# Side-chain replacements in a nanobody against a putative acetyltransferase

Target, a putative ribosomal-protein-alanine acetyltransferase from the NPAAA clade: MRKKCRDSFGIATHAVKQVVKAAFSEFPHLERLQALVDVENVASQRVLEKAGFQREGVLRKYVVIKGKSRDMITFSVLPNDPLS

Starting nanobody, 121 residues: QVQLQESGGGLVQAGGSLRLSCTYSGQTLGVNLIGWFRQAPGKERETVATIRLSDGSTQYADAVKGRFTISRDNAKDTVYLEMNSLKPEDTAVYYCASFSTVFGILFQLNWGQGTQVTVSS

Backbone model:
Amino acid sequence: MRKKCRDSFGIATHAVKQVVKAAFSEFPHLERLQALVDVENVASQRVLEKAGFQREGVLRKYVVIKGKSRDMITFSVLPNDPLS
Amino acid sequence: QVQLQESGGGLVQAGGSLRLSCTYSGQTLGVNLIGWFRQAPGKERETVATIRLSDGSTQYADAVKGRFTISRDNAKDTVYLEMNSLKPEDTAVYYCASFSTVFGILFQLNWGQGTQVTVSS
Repeated sequence: MRKKCRDSFGIATHAVKQVVKAAFSEFPHLERLQALVDVENVASQRVLEKAGFQREGVLRKYVVIKGKSRDMITFSVLPNDPLS
Repeated sequence: QVQLQESGGGLVQAGGSLRLSCTYSGQTLGVNLIGWFRQAPGKERETVATIRLSDGSTQYADAVKGRFTISRDNAKDTVYLEMNSLKPEDTAVYYCASFSTVFGILFQLNWGQGTQVTVSS
């Protein structure tokens, strides 16, 4: 029996939680996992919030993407944080 | 265990050149982006250059275009930053970082400890 397809936020949130699990498993001394997303990418910001990341601030012109410096929102999650 | 090691920093006169190296061997999580970053005293850390491991595509900050080149050697799990025509404003600690990218989100998996580049006039 096939599961119904999740909406795009559900699939993305699940994938993000798998990255978190793998990152802390592969890097056992890692005390935090930082995530960066373009300030204009609201959908991915919402995915991080749903996955349990905490917003920490905006890094101005932090990452060059497609030849252009982008303002990035930084989020983090700790090994003991709940992933909702 | 995953290790990320920078090397190649030093003191150089303006107009000179340096090559930085970042070894990312031992990583098993899906690393798909490596970046060079720098932080000068009193300034925020900023991106210098990135390279996508899947297709080798590169991106550069405006301040370094035409002077710096990022490249990779897949056989050695190493990324290089060739820095030419160095200026005093390039003085900073340079960091290598590895990322996994999912849905336009960059997950920073590792940072190096940094290598100092000092450009004198």

Numbering is sequential along each chain, with no antibody scheme. The site spans the target's helical residues from Ala12 to Glu26, helical Ser44 and Leu48, and strands at Leu33 to Val37 and Tyr62 to Ile65. At the start, the binder's CDR3 lies against the helices and the first strand, CDR1 sits by the target's Glu26, and the framework and CDR2 meet the second strand.

All structures and outcomes are computed, not measured, with each effect drawn from comparing predicted interfaces. Each trial modifies the current lead, initially the starting nanobody, and its replacements carry forward only if it becomes the new lead. Replaced residues are always the binder's.

## Trial 1

With arginine in place of Thr28, isoleucine in place of Leu106 and valine in place of Phe107, the binder ends up with much weaker predicted binding. No reliable pose emerges. In the current lead, Thr28 hydrogen-bonds to the target's Glu26, Leu106 pairs backbones with its Leu36, and Phe107 fills a hydrophobic pocket formed by its Val16, Val19, Leu33, Ala35, Leu48 and Phe53. Valine is probably too small for that pocket, although the replacements cannot be separated.

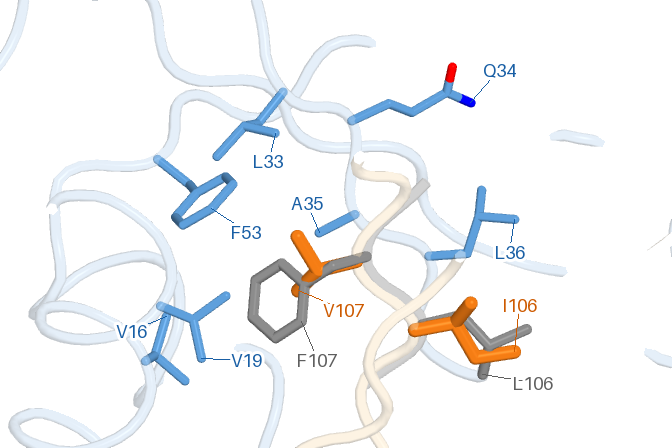
Valine at 107 and isoleucine at 106 near the target's Val16, Val19, Leu36 and Phe53, with old side chains gray, new ones orange and target residues blue. These views use one predicted model apiece and draw its polar contacts as dashes; some don't hold up in repeat predictions, and the text doesn't count them.

## Trial 2

In this model, phenylalanine in place of Ile105 and aspartate in place of Asn110 appear to leave the binder worse at binding the target. Ile105 rests on the target's Ser44 and Leu48, while Asn110 only grazes its Phe27. The variant's placement is uncertain, so crowding by the larger ring is only a possibility.

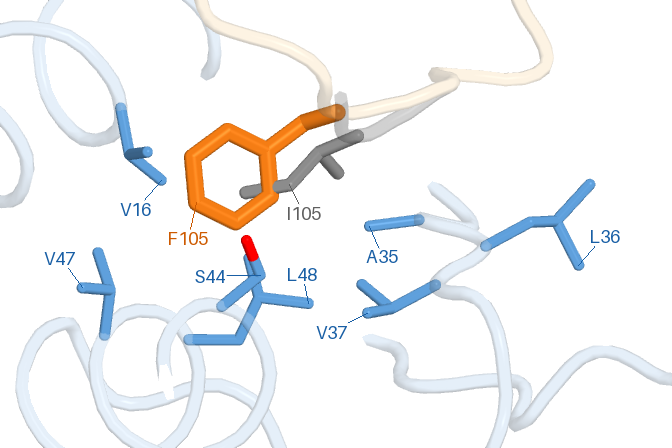
Phenylalanine at 105 near the target's Val37, Ser44 and Leu48.

## Trial 3

Within the binder, isoleucine in place of Thr50 and alanine in place of Gly104 sharply decrease predicted affinity. Thr50 in CDR2 brushes the target's Val64, and Gly104 brushes its Leu36, Val37 and Asn41. Such light contacts do not explain the loss of a dependable pose, though CDR3 may need glycine's backbone freedom.

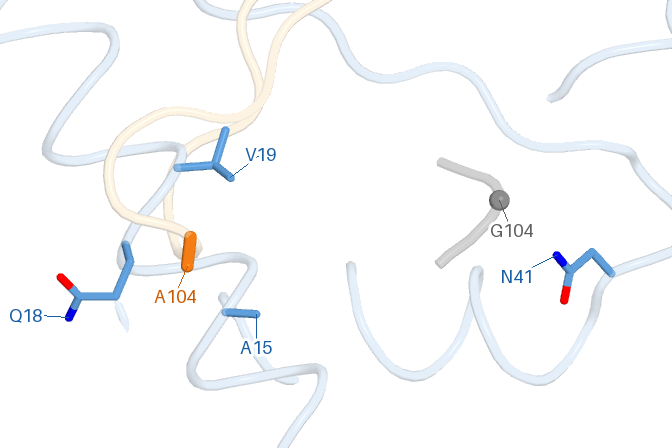
Alanine at 104, with the variant laid onto the earlier pose, near the target's Ala15, Val19 and Asn41.

## Trial 4

With asparagine in place of Gln27 and tryptophan in place of Gln59, the binder is predicted to bind worse. Gln27 hardly reaches the target's Glu26, but Gln59 lies against its Val64 and Lys66 and hydrogen-bonds to the backbone of Lys66 and Gly67. A bulky indole may be unable to reproduce those bonds, though the new pose is too uncertain to tell.

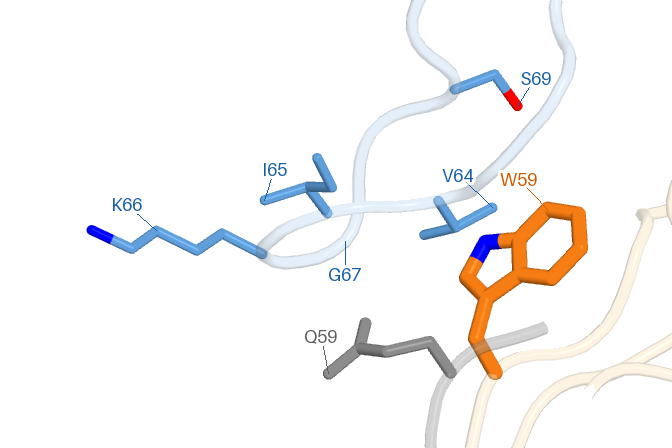
Tryptophan at 59 near the target's Val64, Lys66 and Gly67.

## Trial 5

Aspartate in place of Phe103 and proline in place of Leu106 appear to leave the modelled binder far worse at binding, with no settled position. Phe103 lies on the target's Ala12, a nonpolar surface ill suited to a charge. Proline lacks an amide hydrogen, which could disrupt backbone pairing with the target's Leu36.

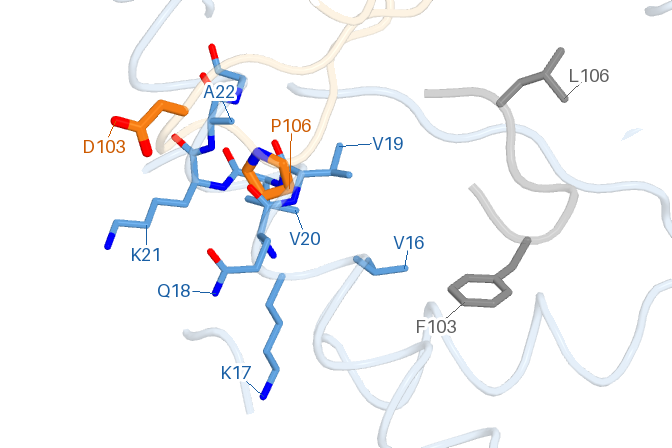
Aspartate at 103 and proline at 106, with the variant laid onto the earlier pose, near the target's Val16, Val19 and Ala23.

## Trial 6

Leucine in place of Thr50, serine in place of Gly104 and serine in place of Ile105 greatly decrease computed affinity. The variant cannot be placed with confidence. Serine offers little to replace Ile105's hydrophobic contact with the target's Leu48, and positions 50 and 104 also change, as in trial 3, so the cause stays open.

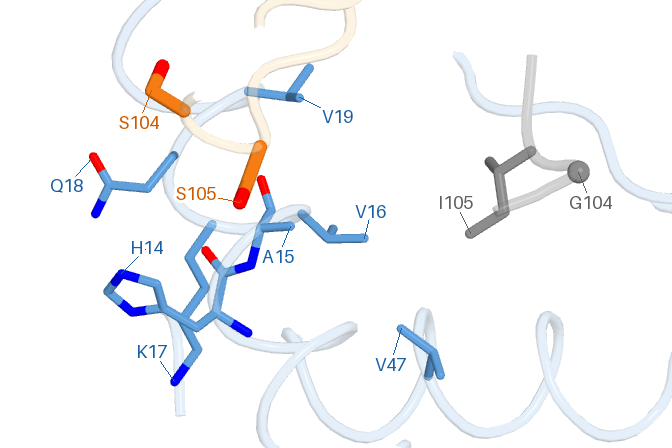
Serines at 104 and 105, with the variant laid onto the earlier pose, near the target's Ala15, Gln18 and Val19.

## Trial 7

With methionine in place of Ile34 and leucine in place of Gln108, the binder ends up with better predicted binding. Leu108 keeps the backbone hydrogen bond to the target's Gln34 and now also packs against that residue. The binder's position 34 makes no lasting target contact before or after. Added packing is the visible gain, though methionine could help indirectly. This variant becomes the current lead.

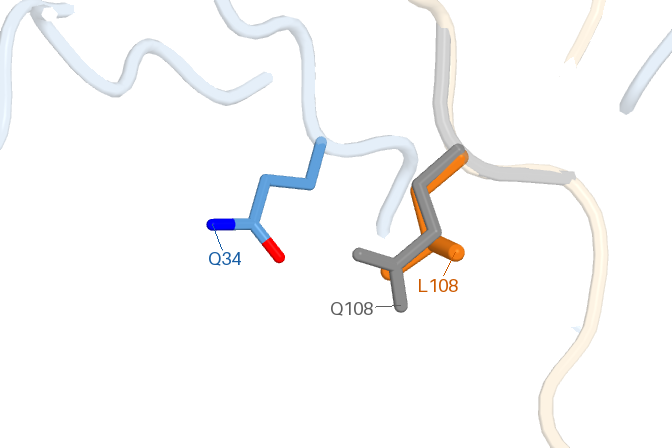
Leucine at 108 beside the target's Gln34.

## Trial 8

In this model, valine in place of Thr28, tyrosine in place of Phe103 and valine in place of Leu106 leave the binder worse at binding. Val28 still touches the target's Glu26 but has no hydroxyl to hydrogen-bond with it. Tyr103 keeps the contacts with the target's Ala12, Ala15 and Ser44, and Val106 keeps the backbone pairing. The lost hydrogen bond may contribute, as may the binder's Gln59 slipping off the target's Val64.

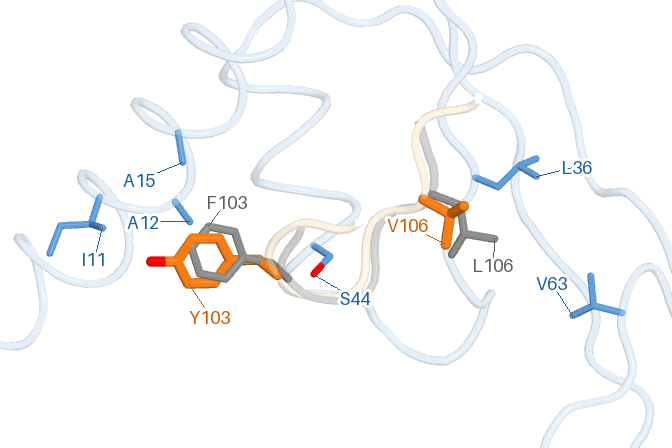
Tyrosine at 103 and valine at 106 near the target's Ala12, Ala15, Leu36 and Ser44.

## Trial 9

Leucine in place of both Val102 and Phe107 decreases predicted affinity. Val102 only skims the target's Val19, whereas Leu102 packs against its Ala15 and Val16. Leu107, however, keeps the target's Val19, Ala35 and Phe53 while losing Val16, Leu33 and Leu48, so an underfilled pocket plausibly outweighs the gain. Elsewhere, the binder's Gln1 gains the target's Phe27, Thr28 loses its hydrogen bond to Glu26, and Gln59 leaves Val64.

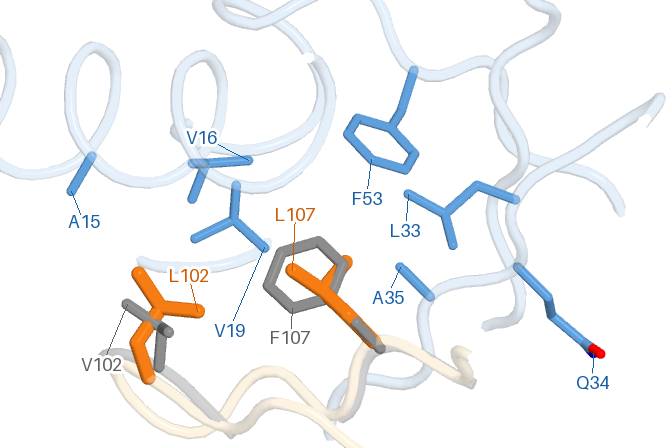
Leucines at 102 and 107 near the target's Ala15, Val16, Val19 and Phe53.

## Trial 10

With threonine in place of Leu106 and leucine in place of Phe107, the binder is expected to bind far worse. Thr106 preserves the backbone bond to the target's Leu36, and Leu107 again fills only part of the pocket. The binder's Gln1 and Ile105 pick up the target's Phe27 and Val47 respectively, while Gln59 again leaves Val64. These contacts do not explain why the drop exceeds that of trial 9.

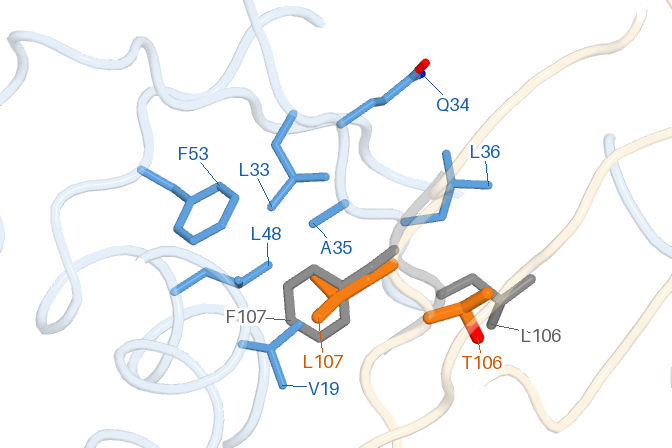
Threonine at 106 and leucine at 107 near the target's Val19, Ala35, Leu36 and Phe53.

## Trial 11

In the prediction, isoleucine in place of Thr28 and valine in place of Asn110 leave the binder worse at binding. Val110 sits more firmly on the target's Phe27, but Ile28 loses the hydrogen bond and most contact with its Glu26. Together with trial 8, this suggests that the carboxylate prefers a hydrogen-bond donor to a hydrocarbon.

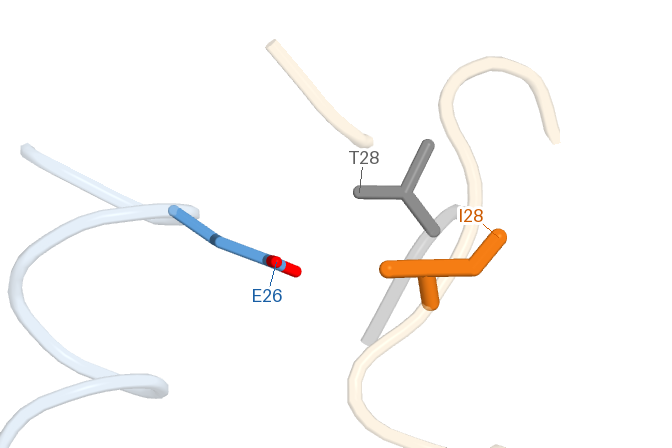
Isoleucine at 28 beside the target's Glu26.

## Trial 12

Proline in place of Leu106 and histidine in place of Leu108 steeply decrease modelled affinity, and no trustworthy pose remains. Both leucines pair backbones with the target's strand, at Leu36 and Gln34. Proline likely interrupts that pairing, and the more polar histidine may pack less well than leucine.

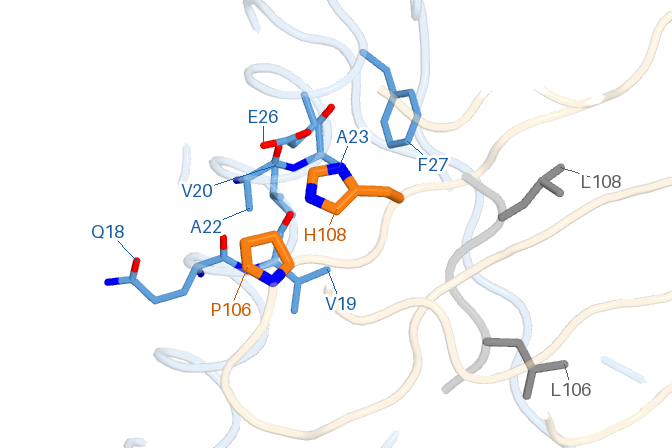
Proline at 106 and histidine at 108, with the variant laid onto the earlier pose, near the target's Val19, Ala23 and Phe27.

## Trial 13

With methionine in place of Phe103 and glutamine in place of both Phe107 and Leu108, the binder ends up with far weaker predicted binding. Its position is unresolved. The variant removes the ring lying on the target's Ala12 and Ala15 and puts a polar amide where Phe107 filled the hydrophobic pocket. Gln108 is less suspect, since the starting design accommodates it.

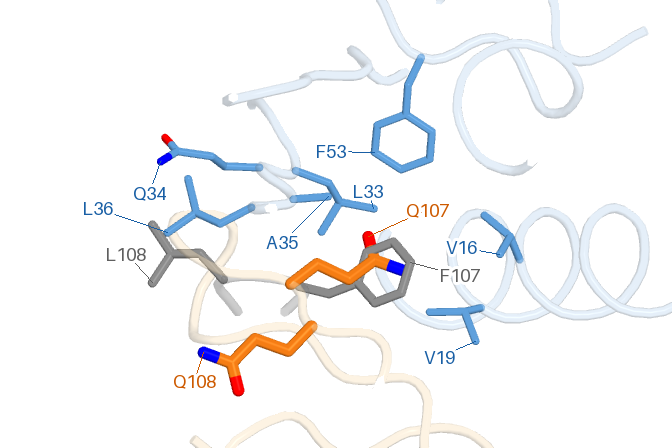
Glutamines at 107 and 108 near the target's Val16, Val19, Gln34 and Phe53.

## Trial 14

In this model, serine in place of Thr50 and leucine in place of both Ile105 and Phe107 leave the binder much worse at binding. Leu107 variants hold a pose in trials 9 and 10, but this one has no convincing placement. Altered branching against the target's Ser44 and Leu48, or the smaller residue near its Val64, may compound the poorer pocket filling.

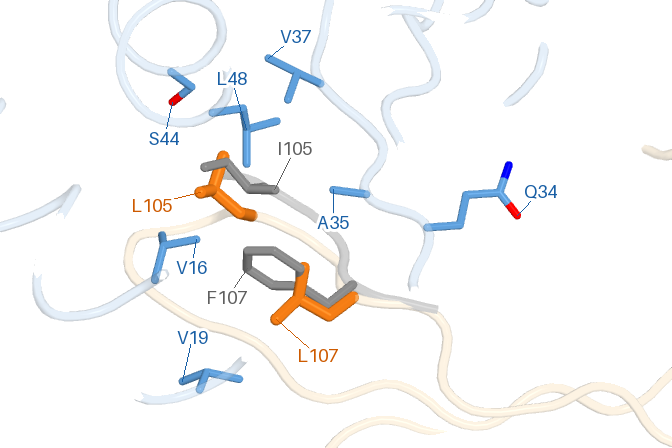
Leucines at 105 and 107 near the target's Val19, Ala35, Ser44 and Leu48.

## Trial 15

Valine in place of Ser100 and leucine in place of Val102 increase predicted affinity. The longer Leu102 reaches the target's Ala15, and the binder's Phe103 gains a backbone hydrogen bond to its Asn41. Position 100 has no persistent target contact in either form, so any effect is probably on loop shape. Leu102 also appears in trial 9, which supports attributing that loss to Leu107. This variant becomes the current lead.

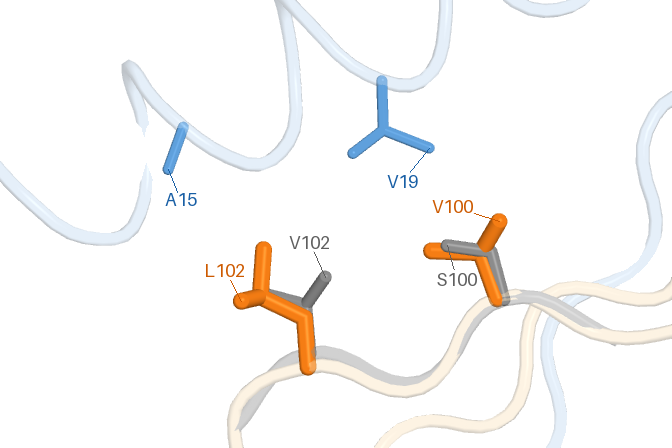
Valine at 100 and leucine at 102 near the target's Ala15 and Val19.

## Trial 16

With serine in place of Leu29, leucine in place of Gly30 and glutamate in place of Leu109, the binder is predicted to bind better. Leu30 takes over Leu29's packing on the target's Ala22 and Ala23, where glycine made no steady contact, and Ser29 hydrogen-bonds to its Glu26. Position 109 trades the target's Phe27 for packing and a hydrogen bond with its Tyr62.

The pose also shifts. The binder's Phe37 gains the target's Val63, and Glu44 gains its Lys61 and Val64. The binder's Thr47 loses a hydrogen bond to the target's Tyr62 backbone, and Gln59 loses those to Lys66 and Gly67. No single replacement can be credited, and all carry forward in the current lead.

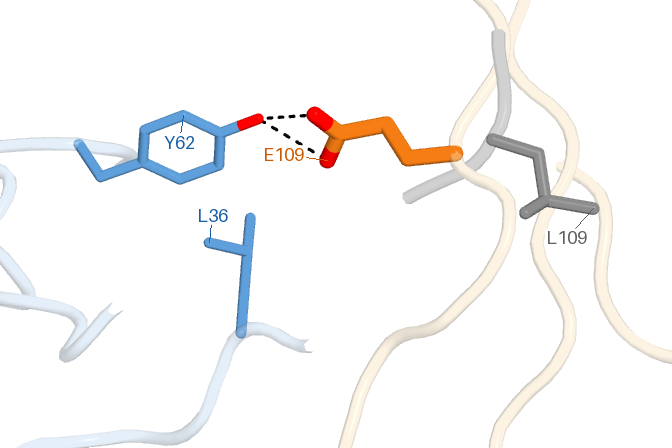
Glutamate at 109, with the old binder laid onto the new pose, near the target's Leu36 and Tyr62.

## Trial 17

Tyrosine in place of Leu102, glycine in place of Leu106 and arginine in place of Glu109 appear to leave the modelled binder far worse at binding. With no firm pose, the reasons are conjecture. Tyrosine may crowd the target's Ala15 and Val16, glycine may loosen the pairing with its Leu36, and arginine reverses the charge beside its Tyr62.

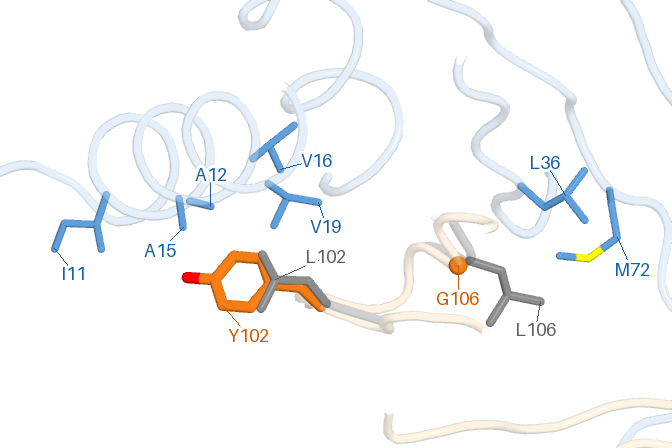
Tyrosine at 102 and glycine at 106 near the target's Ala15, Val16 and Leu36.

## Trial 18

Glycine in place of Leu30 and valine in place of Leu102 greatly decrease computed affinity, leaving the pose in doubt. Both restore starting residues, but Leu29 is now serine, so neither CDR1 position offers a leucine to the target's Ala22 and Ala23. The shorter valine probably also gives up packing on its Ala15 and Val16.

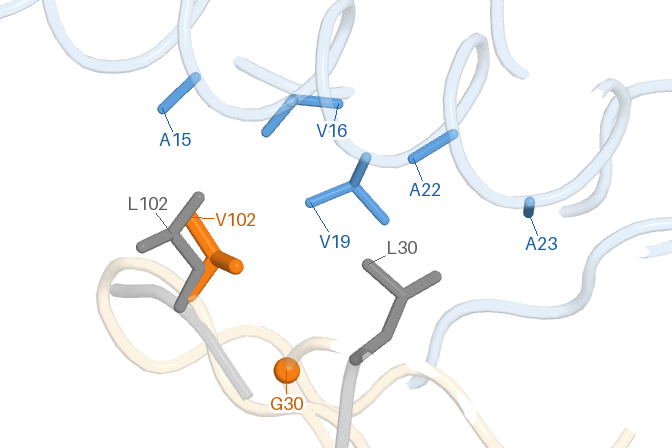
Glycine at 30 and valine at 102 near the target's Ala15, Val16, Ala22 and Ala23.

## Trial 19

With arginine in place of Val100, proline in place of Leu106 and leucine in place of Glu109, the binder ends up with much poorer predicted binding and no clear pose. Arginine brings a charge to a position that now grazes the target's hydrophobic Val19. Proline again threatens the backbone pairing, and leucine cannot make glutamate's hydrogen bond to the target's Tyr62.

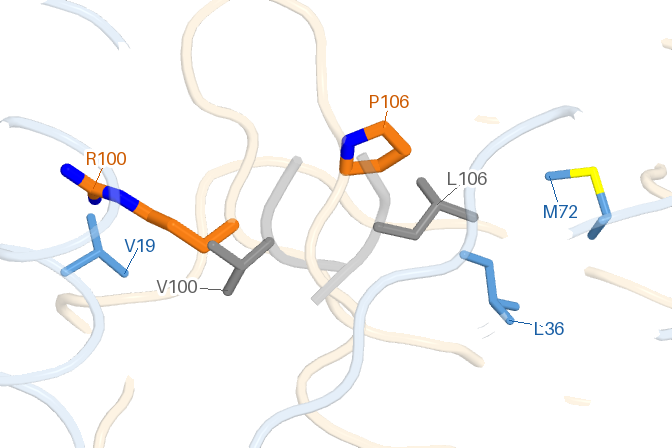
Arginine at 100 and proline at 106 near the target's Val19, Leu36 and Met72.

## What the target wants

The best design comes from trial 16, and its predicted binding is far better than at the start, with a confidently modelled interface. It carries Ser29, Leu30, Met34, Val100, Leu102, Leu108 and Glu109.

Final sequence: QVQLQESGGGLVQAGGSLRLSCTYSGQTSLVNLMGWFRQAPGKERETVATIRLSDGSTQYADAVKGRFTISRDNAKDTVYLEMNSLKPEDTAVYYCASFVTLFGILFLENWGQGTQVTVSS

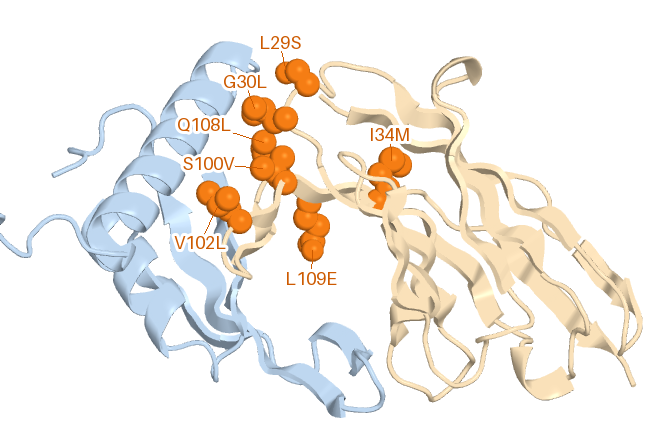
The final complex, with the target pale blue, the binder pale orange and side chains that differ from the start as orange spheres.

The predictions favor a hydrophobic CDR3 centred on Phe107, whose ring fills the pocket between the target's helices and strand. Around it, the binder's Leu102 and Phe103 cover the target's Ala12, Ala15 and Val16, and Ile105 covers its Ala35, Val37, Ser44 and Leu48. Leu106 pairs backbones with the target's Leu36, while Leu108 now rests on its Phe27 and Leu33.

At the edges, the predictions favor a leucine against the target's Ala22 and Ala23, a small hydroxyl donor for its Glu26, and glutamate at 109 for its Tyr62. The binder's framework residues 44 to 47, untested here, run along the target's second strand, with Arg45 and Thr47 pairing backbones with Val64.

The predictions disfavor smaller or polar residues at 107, proline at 106, replacing Gly104 or Ile105, and removing the hydroxyl that faces the target's Glu26. Because every trial combines replacements, these preferences are inferences, best supported where they recur, as at 106 and 107.